The target was subunit F of a V-type ATP synthase from Bacillota, or possibly one domain of it: MYSYLISNDESIVQGLKLSGIRGTFSKDRENLRSIFKNTLKDEKIGTVILTEDVSEIVHDLLIEHRKKRKAKPLIVIIPGQGGLRDKDFILRSVKESLGVKID

The starting binder was a nanobody, numbered here sequentially along its chain: DVQLVESGGGLVQPGGSLRLSCAASGRTFSNYSMGWFRQAPGKEREFVVAISSSGRTYDAVSLEGRFTISRDNAKNTVYLQINSLRPEDTAVYYCASGDSNIIVYGRGPFLYGYWGQGTLVTVSS

Modelled complex:
């Protein structure tokens, strides 16, 4: 199983690729929704990482996922850049989410 | 069956300090992200500060570091320390908890699945 990032911020997608995280960049709302739906169906994907803006775009699908109480995939929502004191918070958030599930 | 109960609100003088508590029942809160939000009359609920399941904290820069979250695992409780209180800090303060299948490091209130009833903080002039 592997982690997959969906983001509307190209710099975040590129930065996390350098850290070995697969992902897709898109600015199109309907494309982002379609990508998210497909990742939920892919049993090889254990963790889906969304930046906050994407989480708003797919909010209704997140509510439905929460209702199902399925263990997988885990959904990890990370902030966009800026507005936080920890300048490395995005990378730290990703590492924490992967480390907590993987010993 | 998750319940979050805030306490510690009240009337306080400008420049004072206050500590709010949020007791969780129905789950062990240390496995989830916990956050504090506030809502002033006529305004939308806004993010204040949060603590991740691993214990890492993050806050809104606009609040100038006056708000600090901490937790006590033995009591299944999170705290909000508010320093240098100002009249504009008058609001209902809400505790919120993440969900087991959605790990939250974000700031949007829609990201949190469980909420307390709120506790009122009034800063008088």
């Amino acid at each position: 199983m592997y982690s997959y990032l969906i983001s509307n911020d190209e710099s975040i997608v590129q930065g996390l690729k350098l850290s070995g995280i697969r992902g897709t960049f898109s600015k199109d709302r309907e494309n982002l929704r379609s990508i998210f739906k497909n990742t939920l169906k892919d049993e090889k994907i254990g963790t889906v990482i969304l930046t906050e803006d994407v989480s708003e775009i797919v909010h209704d699908l997140l509510i439905e996922h929460r209702k199902k109480r399925k263990a997988k995939p885990l959904i990890v929502i990370i902030p966009g850049q800026g507005g936080l004191r920890d300048k490395d918070f995005i990378l730290r958030s990703v590492k924490e989410s992967l480390g907590v599930k993987i010993d | 069956d998750v319940q979050l109960v805030e306490s510690g609100g009240g009337l306080v003088q400008p420049g004072g300090s206050l500590r709010l508590s949020c007791a969780a029942s129905g789950r062990t809160f240390s496995n989830y992200s916990m956050g504090w939000f506030r809502q002033a009359p006529g305004k939308e609920r806004e993010f204040v500060v949060a603590i991740s399941s691993s214990g890492r904290t993050y806050d809104a820069v606009s609040l100038e570091g006056r708000f600090t979250i901490s937790r006590d695992n033995a009591k299944n409780t999170v705290y909000l320390q508010i320093n240098s209180l100002r009249p504009e800090d008058t609001a209902v303060y809400y505790c919120a908890s993440g969900d087991s299948n959605i790990i939250v490091y974000g700031r949007g209130p829609f990201l949190y699945g469980y909420w307390g009833q709120g506790t009122l903080v009034t800063v008088s002039s």

The site on the target comprised a helical face from Glu52 to Arg66, a strand from Leu74 to Ile78, a loop from Pro79 to Arg85, and a second helical face from Phe89 to Ser97. The binder's CDR3 loop paired with the strand and reached both faces, while CDR2 lay against the second face and the loop. All structures and changes in binding were computed, and none was confirmed by measurement. Throughout, swapped residues belong to the binder and the partners they touch belong to the target.

## Step 1: Positions 100 and 105

Ser100Thr and Tyr105His both fell in CDR3. Ser100 grazed the target's Leu74. Tyr105 rested against Val76, Ile78, Phe89 and Ser93, hydrogen-bonded to Glu96, and paired its backbone with Ile77. The predicted result was poorer binding, and the start remained the current lead. The variant could not be placed reliably, but a smaller, more polar histidine may have suited this largely hydrophobic patch less well.

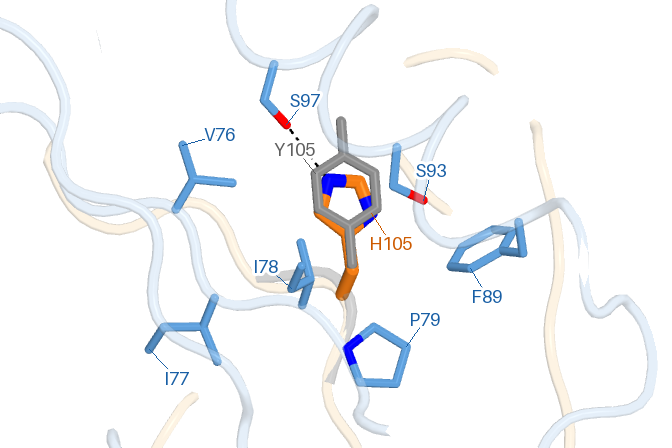
Tyr105His near the target's Val76, Ile78 and Phe89, with the old side chain gray, the new one orange and target residues blue. The close-ups each come from a single predicted structure, whose polar contacts are dashed; only those that persist from model to model count as bonds in the text.

## Step 2: Positions 99 and 108

Asp99Pro and Gly108Arg followed, again in CDR3. Asp99 formed a salt bridge with Arg66, while Gly108 offered only a backbone hydrogen bond to Glu52. Relative to the start, the variant was predicted to bind better, and it became the current lead. Pro99 still touched Arg66, without the salt bridge. Arg108 kept the backbone bond, lay against Glu52 and formed a salt bridge with Glu56. A positive charge on this acidic face was a plausible source of the gain, though proline may also have stiffened the loop.

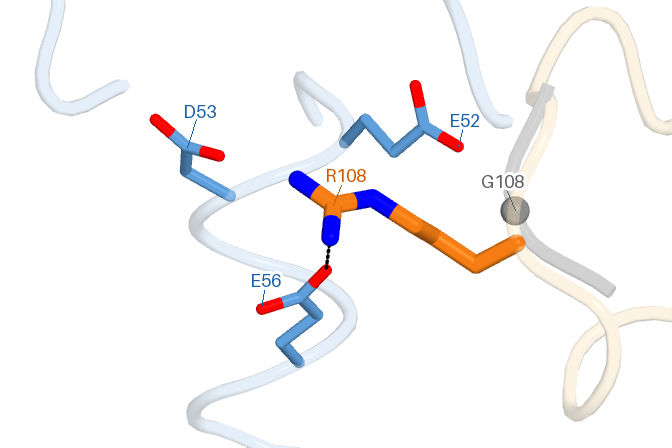
Gly108Arg beside the target's Glu52, Asp53 and Glu56.

## Step 3: Positions 58, 103 and 108

This step combined Tyr58His in CDR2 with Ile103Phe and Arg108Asn in CDR3. Tyr58 touched Phe89, and Arg108 paired with Glu56. Ile103 lay against Leu74, Val76 and Ser97, its backbone bonded to Ile75 and Ile77. With these swaps, predicted binding dropped sharply, and they were discarded. No dependable pose emerged, so crowding at the strand and loss of charge remained only possible causes.

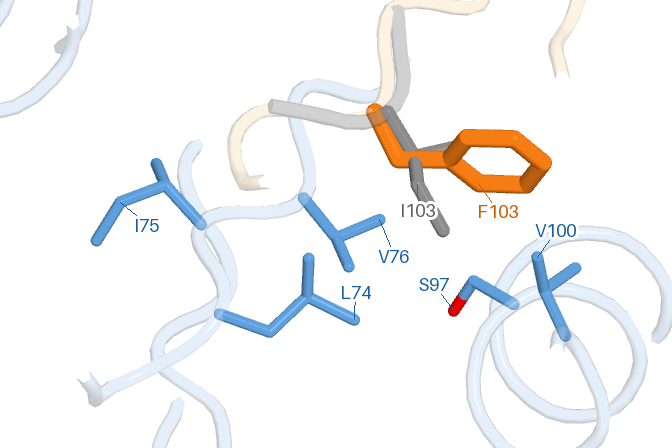
Ile103Phe beside the target's Leu74, Val76 and Ser97.

## Step 4: Positions 105 and 108

Tyr105Leu and Arg108Phe altered the ring lying between the target's strand and Phe89, and the arginine paired with Glu56. If both were made, binding would be expected to be severely compromised, so neither was kept. The model found no convincing placement. Leucine lacks tyrosine's reach and hydroxyl, and phenylalanine cannot offset an acidic surface, so either could have contributed.

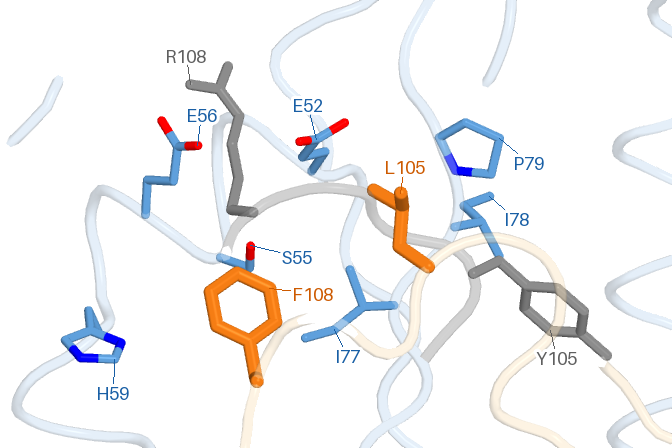
Tyr105Leu and Arg108Phe with the target's Glu52, Glu56, Ile77 and Ile78.

## Step 5: Positions 58, 110 and 111

Tyr58Phe was joined by Phe110Val and Leu111Glu in CDR3. Tyr58 touched Phe89, and Leu111 touched Glu52 and Ile77. Phe110 covered Ser55, Glu56 and His59, with a backbone hydrogen bond to Arg66. The prediction was improved binding, making this the current lead. Phe58 retained Phe89, the smaller Val110 retained Glu56 and His59, and Glu111 kept both partners despite sharing Glu52's charge. These contacts did not explain the gain.

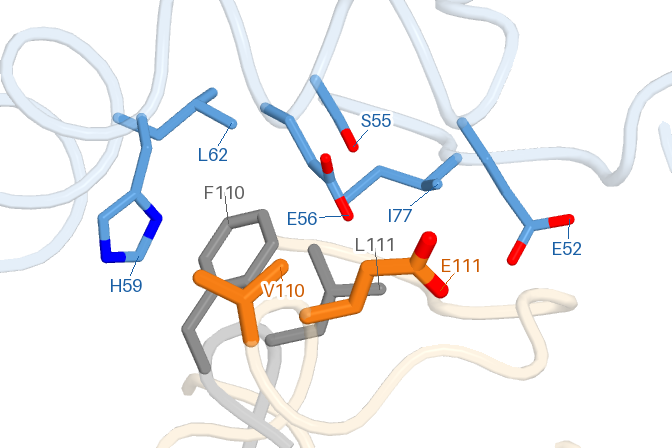
Phe110Val and Leu111Glu with the target's Glu52, Glu56, His59 and Ile77.

## Step 6: Positions 53 and 56

Ser53Ala and Arg56Met both lay in CDR2. Ser53 had no lasting partner. Arg56 touched Phe89 and formed a salt bridge with Glu96, but also sat close to the target's positive Arg92. This variant was predicted to bind better than the current lead, and replaced it. Ala53 stayed clear of the target, while Met56 settled against Phe89, Arg92 and Ser93, and the binder's Ser52 regained a hydrogen bond to Glu96. Methionine probably preserved the nonpolar contact while removing the repulsion.

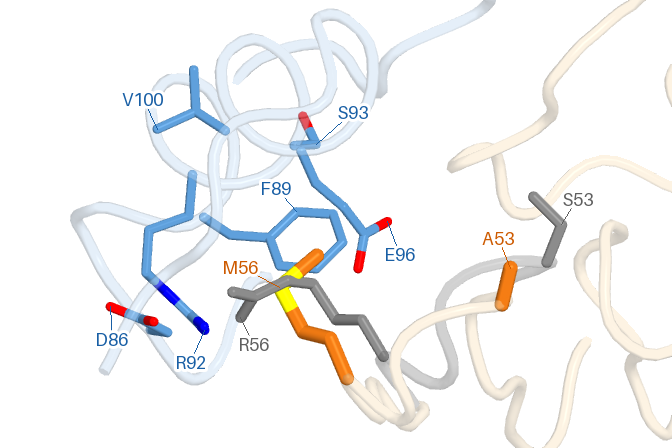
Arg56Met and Ser53Ala near the target's Phe89, Arg92 and Glu96.

## Step 7: Positions 56 and 99

Met56Trp and Pro99Ile replaced the methionine lying on Phe89, Arg92 and Ser93 and the proline touching Arg66. Computed binding fell steeply, and both swaps were set aside. Ile99 still met Arg66, but Trp56 shifted toward Arg92 and Glu96 and lost Phe89. The rigid indole may have fitted worse than flexible methionine, or the loop may have missed proline's constraint.

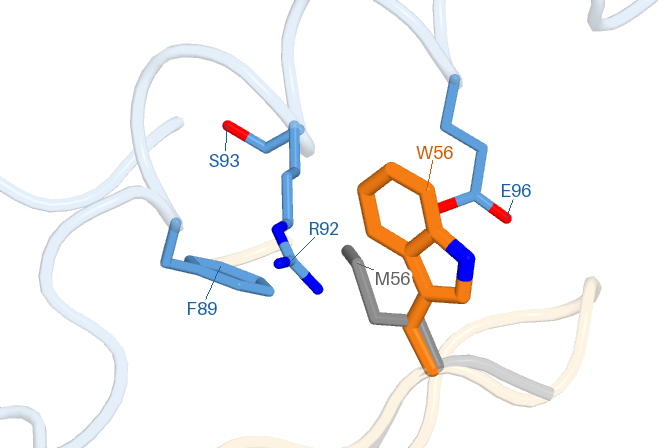
Met56Trp beside the target's Phe89, Arg92, Ser93 and Glu96.

## Step 8: Positions 105, 108 and 110

Tyr105Phe, Arg108Gly and Val110Gly came together. Tyr105 hydrogen-bonded to Glu96, Arg108 now formed salt bridges with Glu52, Asp53 and Glu56, and Val110 touched Glu56 and His59. Were these swaps made, binding would be expected to suffer greatly, and the current lead stood. Phe105 kept the hydrophobic contacts but lost Glu96, while the glycines hardly reached the target. Stripping side chains from the acidic face probably compounded the loss of the hydroxyl.

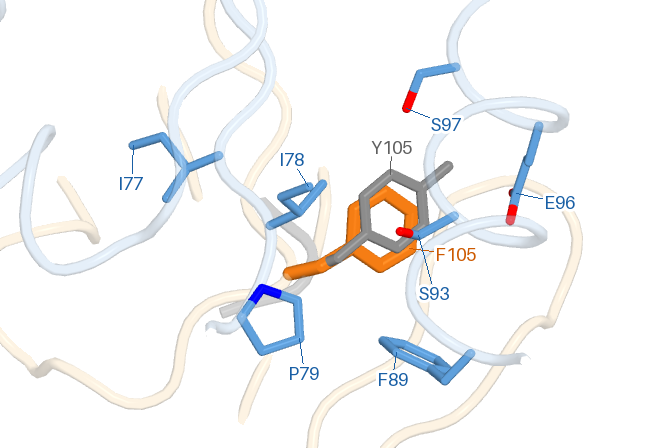
Tyr105Phe among the target's Ile78, Phe89, Ser93 and Glu96.

## Step 9: Positions 53 and 58

Ala53Arg and Phe58Tyr changed a CDR2 residue with no steady partner and a ring touching Phe89. The computed verdict was improved binding, and the pair became the current lead. Arg53 only brushed Glu96. The restored Tyr58 reached Leu84 as well as Phe89, and the binder's framework residue Val61 gained a backbone bond with Gly83. Closer seating on the target's loop may have helped, as may a positive charge near Glu96.

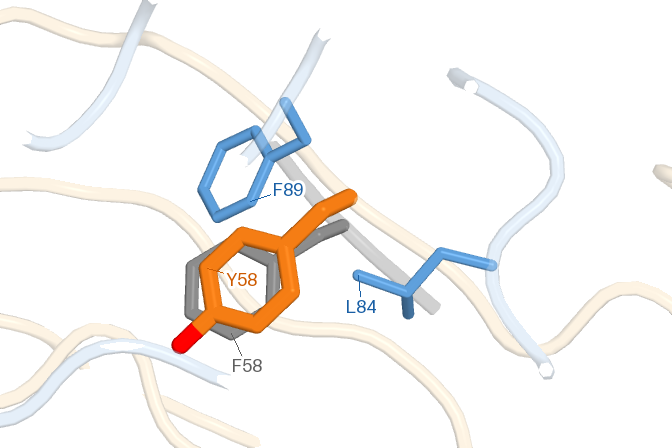
Phe58Tyr beside the target's Leu84 and Phe89.

## Step 10: Positions 57 and 110

Thr57Ala in CDR2 accompanied Val110Ile. Thr57 skimmed Phe89, and Val110 touched Glu56 and His59. Relative to the current lead, the variant was predicted to bind about equally well, and it was not adopted. Ala57 made no steady contact, and Ile110 kept valine's partners. Both positions appeared to tolerate modest changes in size.

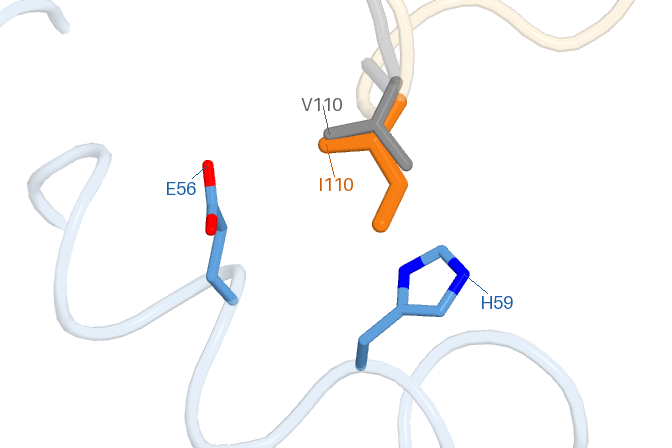
Val110Ile beside the target's Glu56 and His59.

## Step 11: Positions 103 and 105

Ile103Gln and Tyr105Val altered two residues that paired with the target's strand. Ile103 covered Leu74 and Val76, while Tyr105 spanned from Val76 and Ile78 to Phe89, Ser93 and Glu96. Predicted binding dropped, and the swaps were not retained. Backbone pairing survived, but Gln103 lost Leu74 while gaining a hydrogen bond to Ser97, and Val105 touched only Phe89 and Ser93. The strand apparently needed side-chain cover as well as backbone bonds.

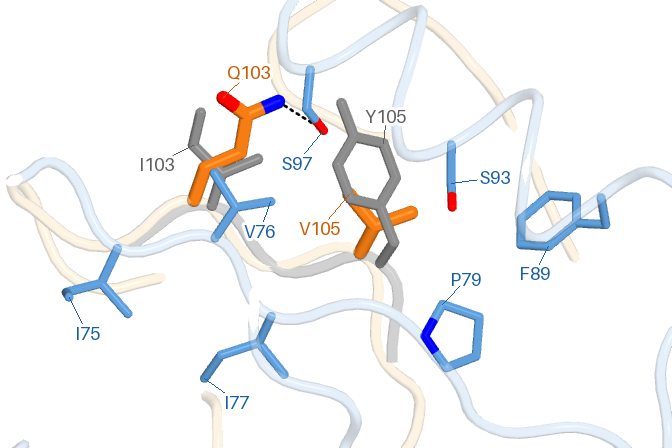
Tyr105Val and Ile103Gln with the target's Val76, Phe89, Ser93 and Ser97.

## Step 12: Positions 99, 104 and 107

Pro99Glu, Val104Ala and Arg107Ser all lay in CDR3. Pro99 touched Arg66, and Val104 grazed Ile77. Arg107 formed a salt bridge with Glu52, bonded to the backbones of Gly80 and Gly82, and leaned on Leu84. Making these swaps was predicted to weaken binding severely, and none was carried forward. Glu99 and Ala104 kept their predecessors' contacts, but Ser107 retained only a backbone bond to Glu52. Losing the arginine's link between helix and loop was the likeliest cause.

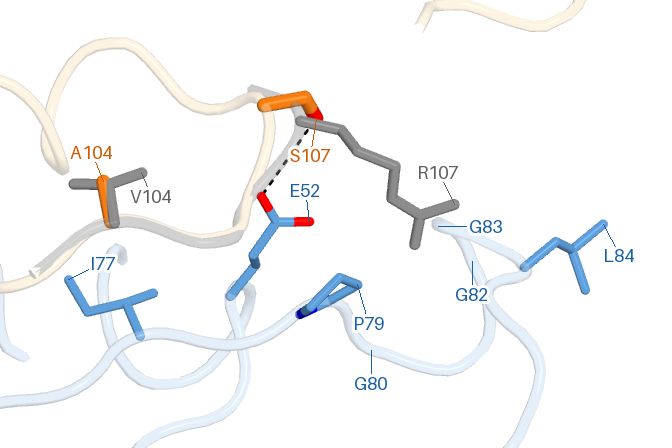
Arg107Ser and Val104Ala with the target's Glu52, Ile77, Gly80, Gly82 and Leu84.

## Step 13: Positions 57 and 105

Thr57Pro and Tyr105Gln replaced a threonine at the edge of Phe89 and the tyrosine linking the strand to the second helical face. The prediction was much poorer binding, leaving the current lead unchanged. The binder adopted a different pose, with Pro57 at His59 and Gln105 beside Pro73, Leu74 and Ile75. Losing the ring, or distorting CDR2 with proline, may have undermined the original arrangement.

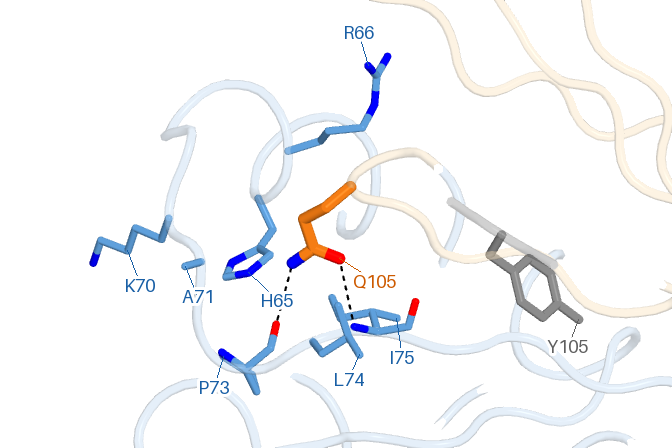
Tyr105Gln near the target's Pro73, Leu74 and Ile75, with the old binder laid onto the new pose.

## Step 14: Positions 105 and 108

Tyr105Leu returned, now with Arg108Gly. The tyrosine reached from Val76 to Glu96, and the arginine engaged Glu52, Asp53 and Glu56. Against the current lead, this variant was expected to bind far worse, and it was rejected. Leu105 and Gly108 kept only backbone bonds, to Ile77 and Glu52 respectively. Hydrophobicity alone seemed unable to replace tyrosine, although the vanished salt bridges could also account for the loss.

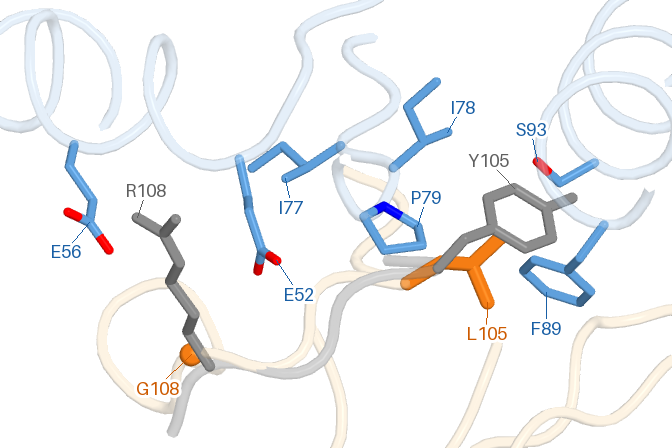
Tyr105Leu and Arg108Gly with the target's Glu52, Glu56, Ile77 and Phe89.

## Step 15: Positions 52, 58 and 102

Ser52Thr and Tyr58Pro in CDR2 were combined with Ile102Thr in CDR3. Ser52 bonded to Glu96, Tyr58 touched Leu84 and Phe89, and Ile102 nestled among Leu62, Arg66, Ile75 and Ile77. Expected binding fell heavily, and the swaps were abandoned. The pose was too uncertain to interpret, but threonine may have been too polar for Ile102's niche, and proline may have disrupted the CDR2 backbone.

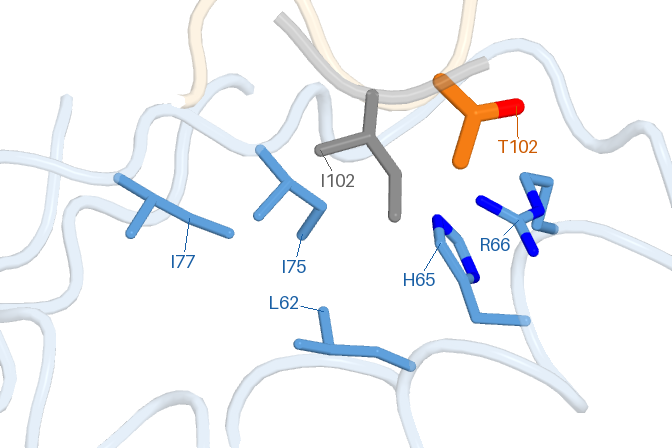
Ile102Thr among the target's Leu62, Arg66, Ile75 and Ile77.

## Step 16: Positions 58, 103 and 107

Tyr58Met, Ile103Trp and Arg107Ser changed the residues touching Leu84 and Phe89, covering Leu74 and Val76, and linking Glu52 to the target's loop, respectively. With all three made, binding was predicted to be badly compromised, so the current lead was retained. No trustworthy complex was obtained. As in step 3, a large ring at the binder's position 103 may have crowded the strand, though Arg107 was lost too.

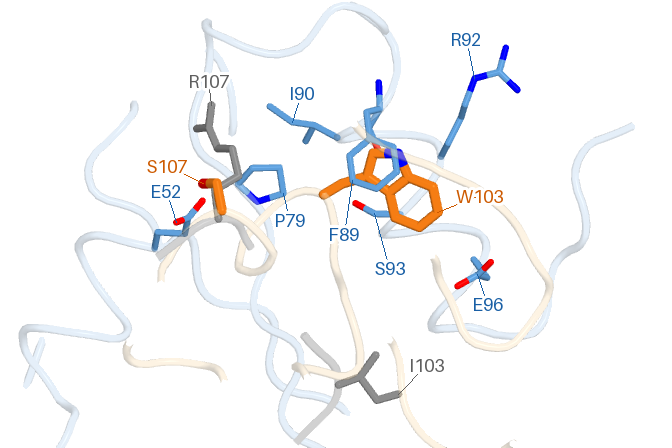
Ile103Trp and Arg107Ser with the target's Glu52, Phe89 and Glu96, the variant laid onto the earlier design's pose.

## Step 17: Positions 53 and 58

Arg53Thr and Tyr58Glu replaced the arginine brushing Glu96 and the ring against Leu84 and Phe89. The modelled outcome was poorer binding, and neither swap was kept. Thr53 stayed peripheral. Glu58 retained both partners and bonded to the Arg85 backbone, but the binder's Val61 lost its bond to Gly83. A carboxylate was probably ill suited to two nonpolar neighbours, and Arg53's charge may also have been missed.

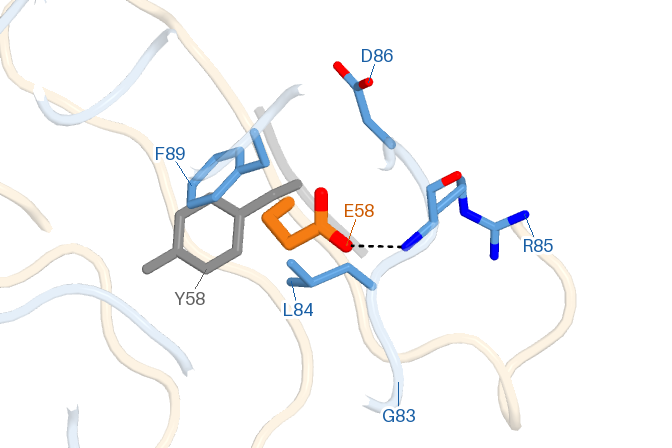
Tyr58Glu beside the target's Leu84, Arg85 and Phe89.

## Step 18: Positions 105 and 108

Tyr105Trp and Arg108Ser revisited the ring bonded to Glu96 and the arginine on the acidic face. The variant was predicted to bind much worse than the current lead, and was discarded. Trp105 kept most neighbours but lost Val76 and hydrogen-bonded to Ser97 instead of Glu96. Ser108 offered a hydrogen bond to Glu56, probably a poor substitute for the salt bridges.

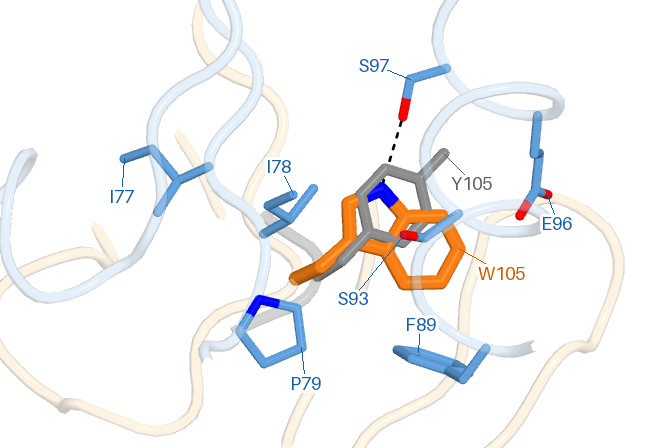
Tyr105Trp among the target's Ile78, Phe89, Glu96 and Ser97.

## Step 19: Positions 52 and 58

Ser52Tyr and Tyr58Leu altered the serine bonded to Glu96 and the ring touching Leu84 and Phe89. Predicted binding stayed about level, and the current lead remained. Tyr52 gave up the hydrogen bond but reached Phe89, while Leu58 kept both partners. The added nonpolar contact may have balanced the lost bond.

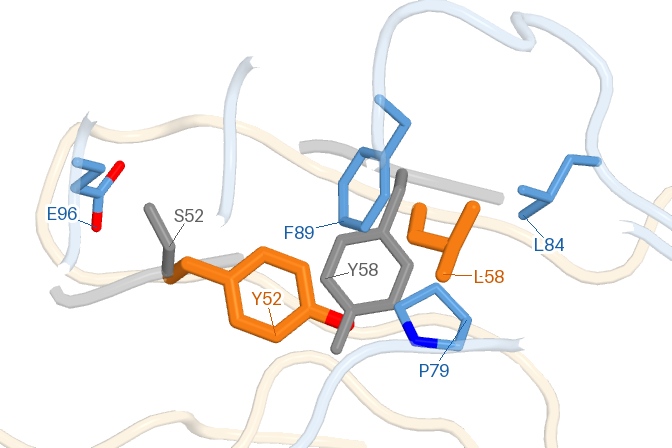
Tyr58Leu and Ser52Tyr with the target's Leu84, Phe89 and Glu96.

## The resulting design

The best design overall was that of step 9: DVQLVESGGGLVQPGGSLRLSCAASGRTFSNYSMGWFRQAPGKEREFVVAISRSGMTYDAVSLEGRFTISRDNAKNTVYLQINSLRPEDTAVYYCASGPSNIIVYGRRPVEYGYWGQGTLVTVSS

It carried Ser53Arg, Arg56Met, Asp99Pro, Gly108Arg, Phe110Val and Leu111Glu. It was predicted to bind far better than the start, and its interface was modelled with confidence.

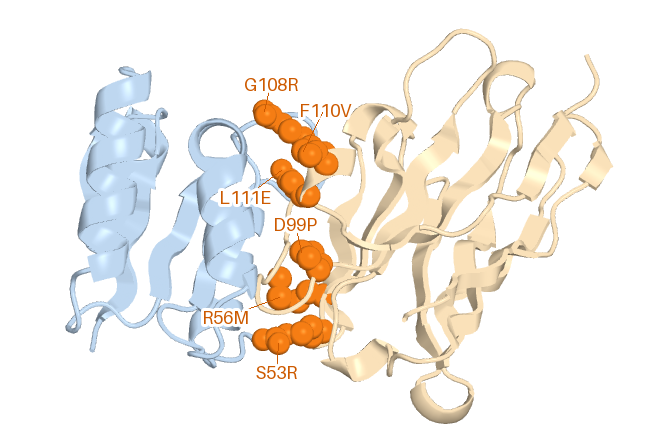
The whole final complex, with the target pale blue, the binder pale orange and the side chains differing from the start as orange spheres.

Because swaps always came in groups, individual preferences remained inferences. The predictions favored a CDR3 paired with the target's Ile75 and Ile77, with branched hydrophobic side chains at binder positions 102 and 103 and tyrosine at 105, whose ring covered Val76, Ile78 and Phe89 while its hydroxyl reached Glu96. They also favored arginines at binder positions 107 and 108, facing the target's Glu52, Asp53 and Glu56. In CDR2, they favored a flexible, uncharged residue at 56 beside the target's Arg92, and tyrosine or possibly leucine at 58 against Leu84 and Phe89. Valine or isoleucine sufficed at binder position 110.

Every variant that replaced the binder's Ile102, Ile103, Tyr105, Arg107 or Arg108 was predicted to bind worse. The predictions therefore argued against polar or bulky replacements for the isoleucines, against losing the tyrosine that linked strand and helix, and against removing positive charge from opposite the target's acidic face.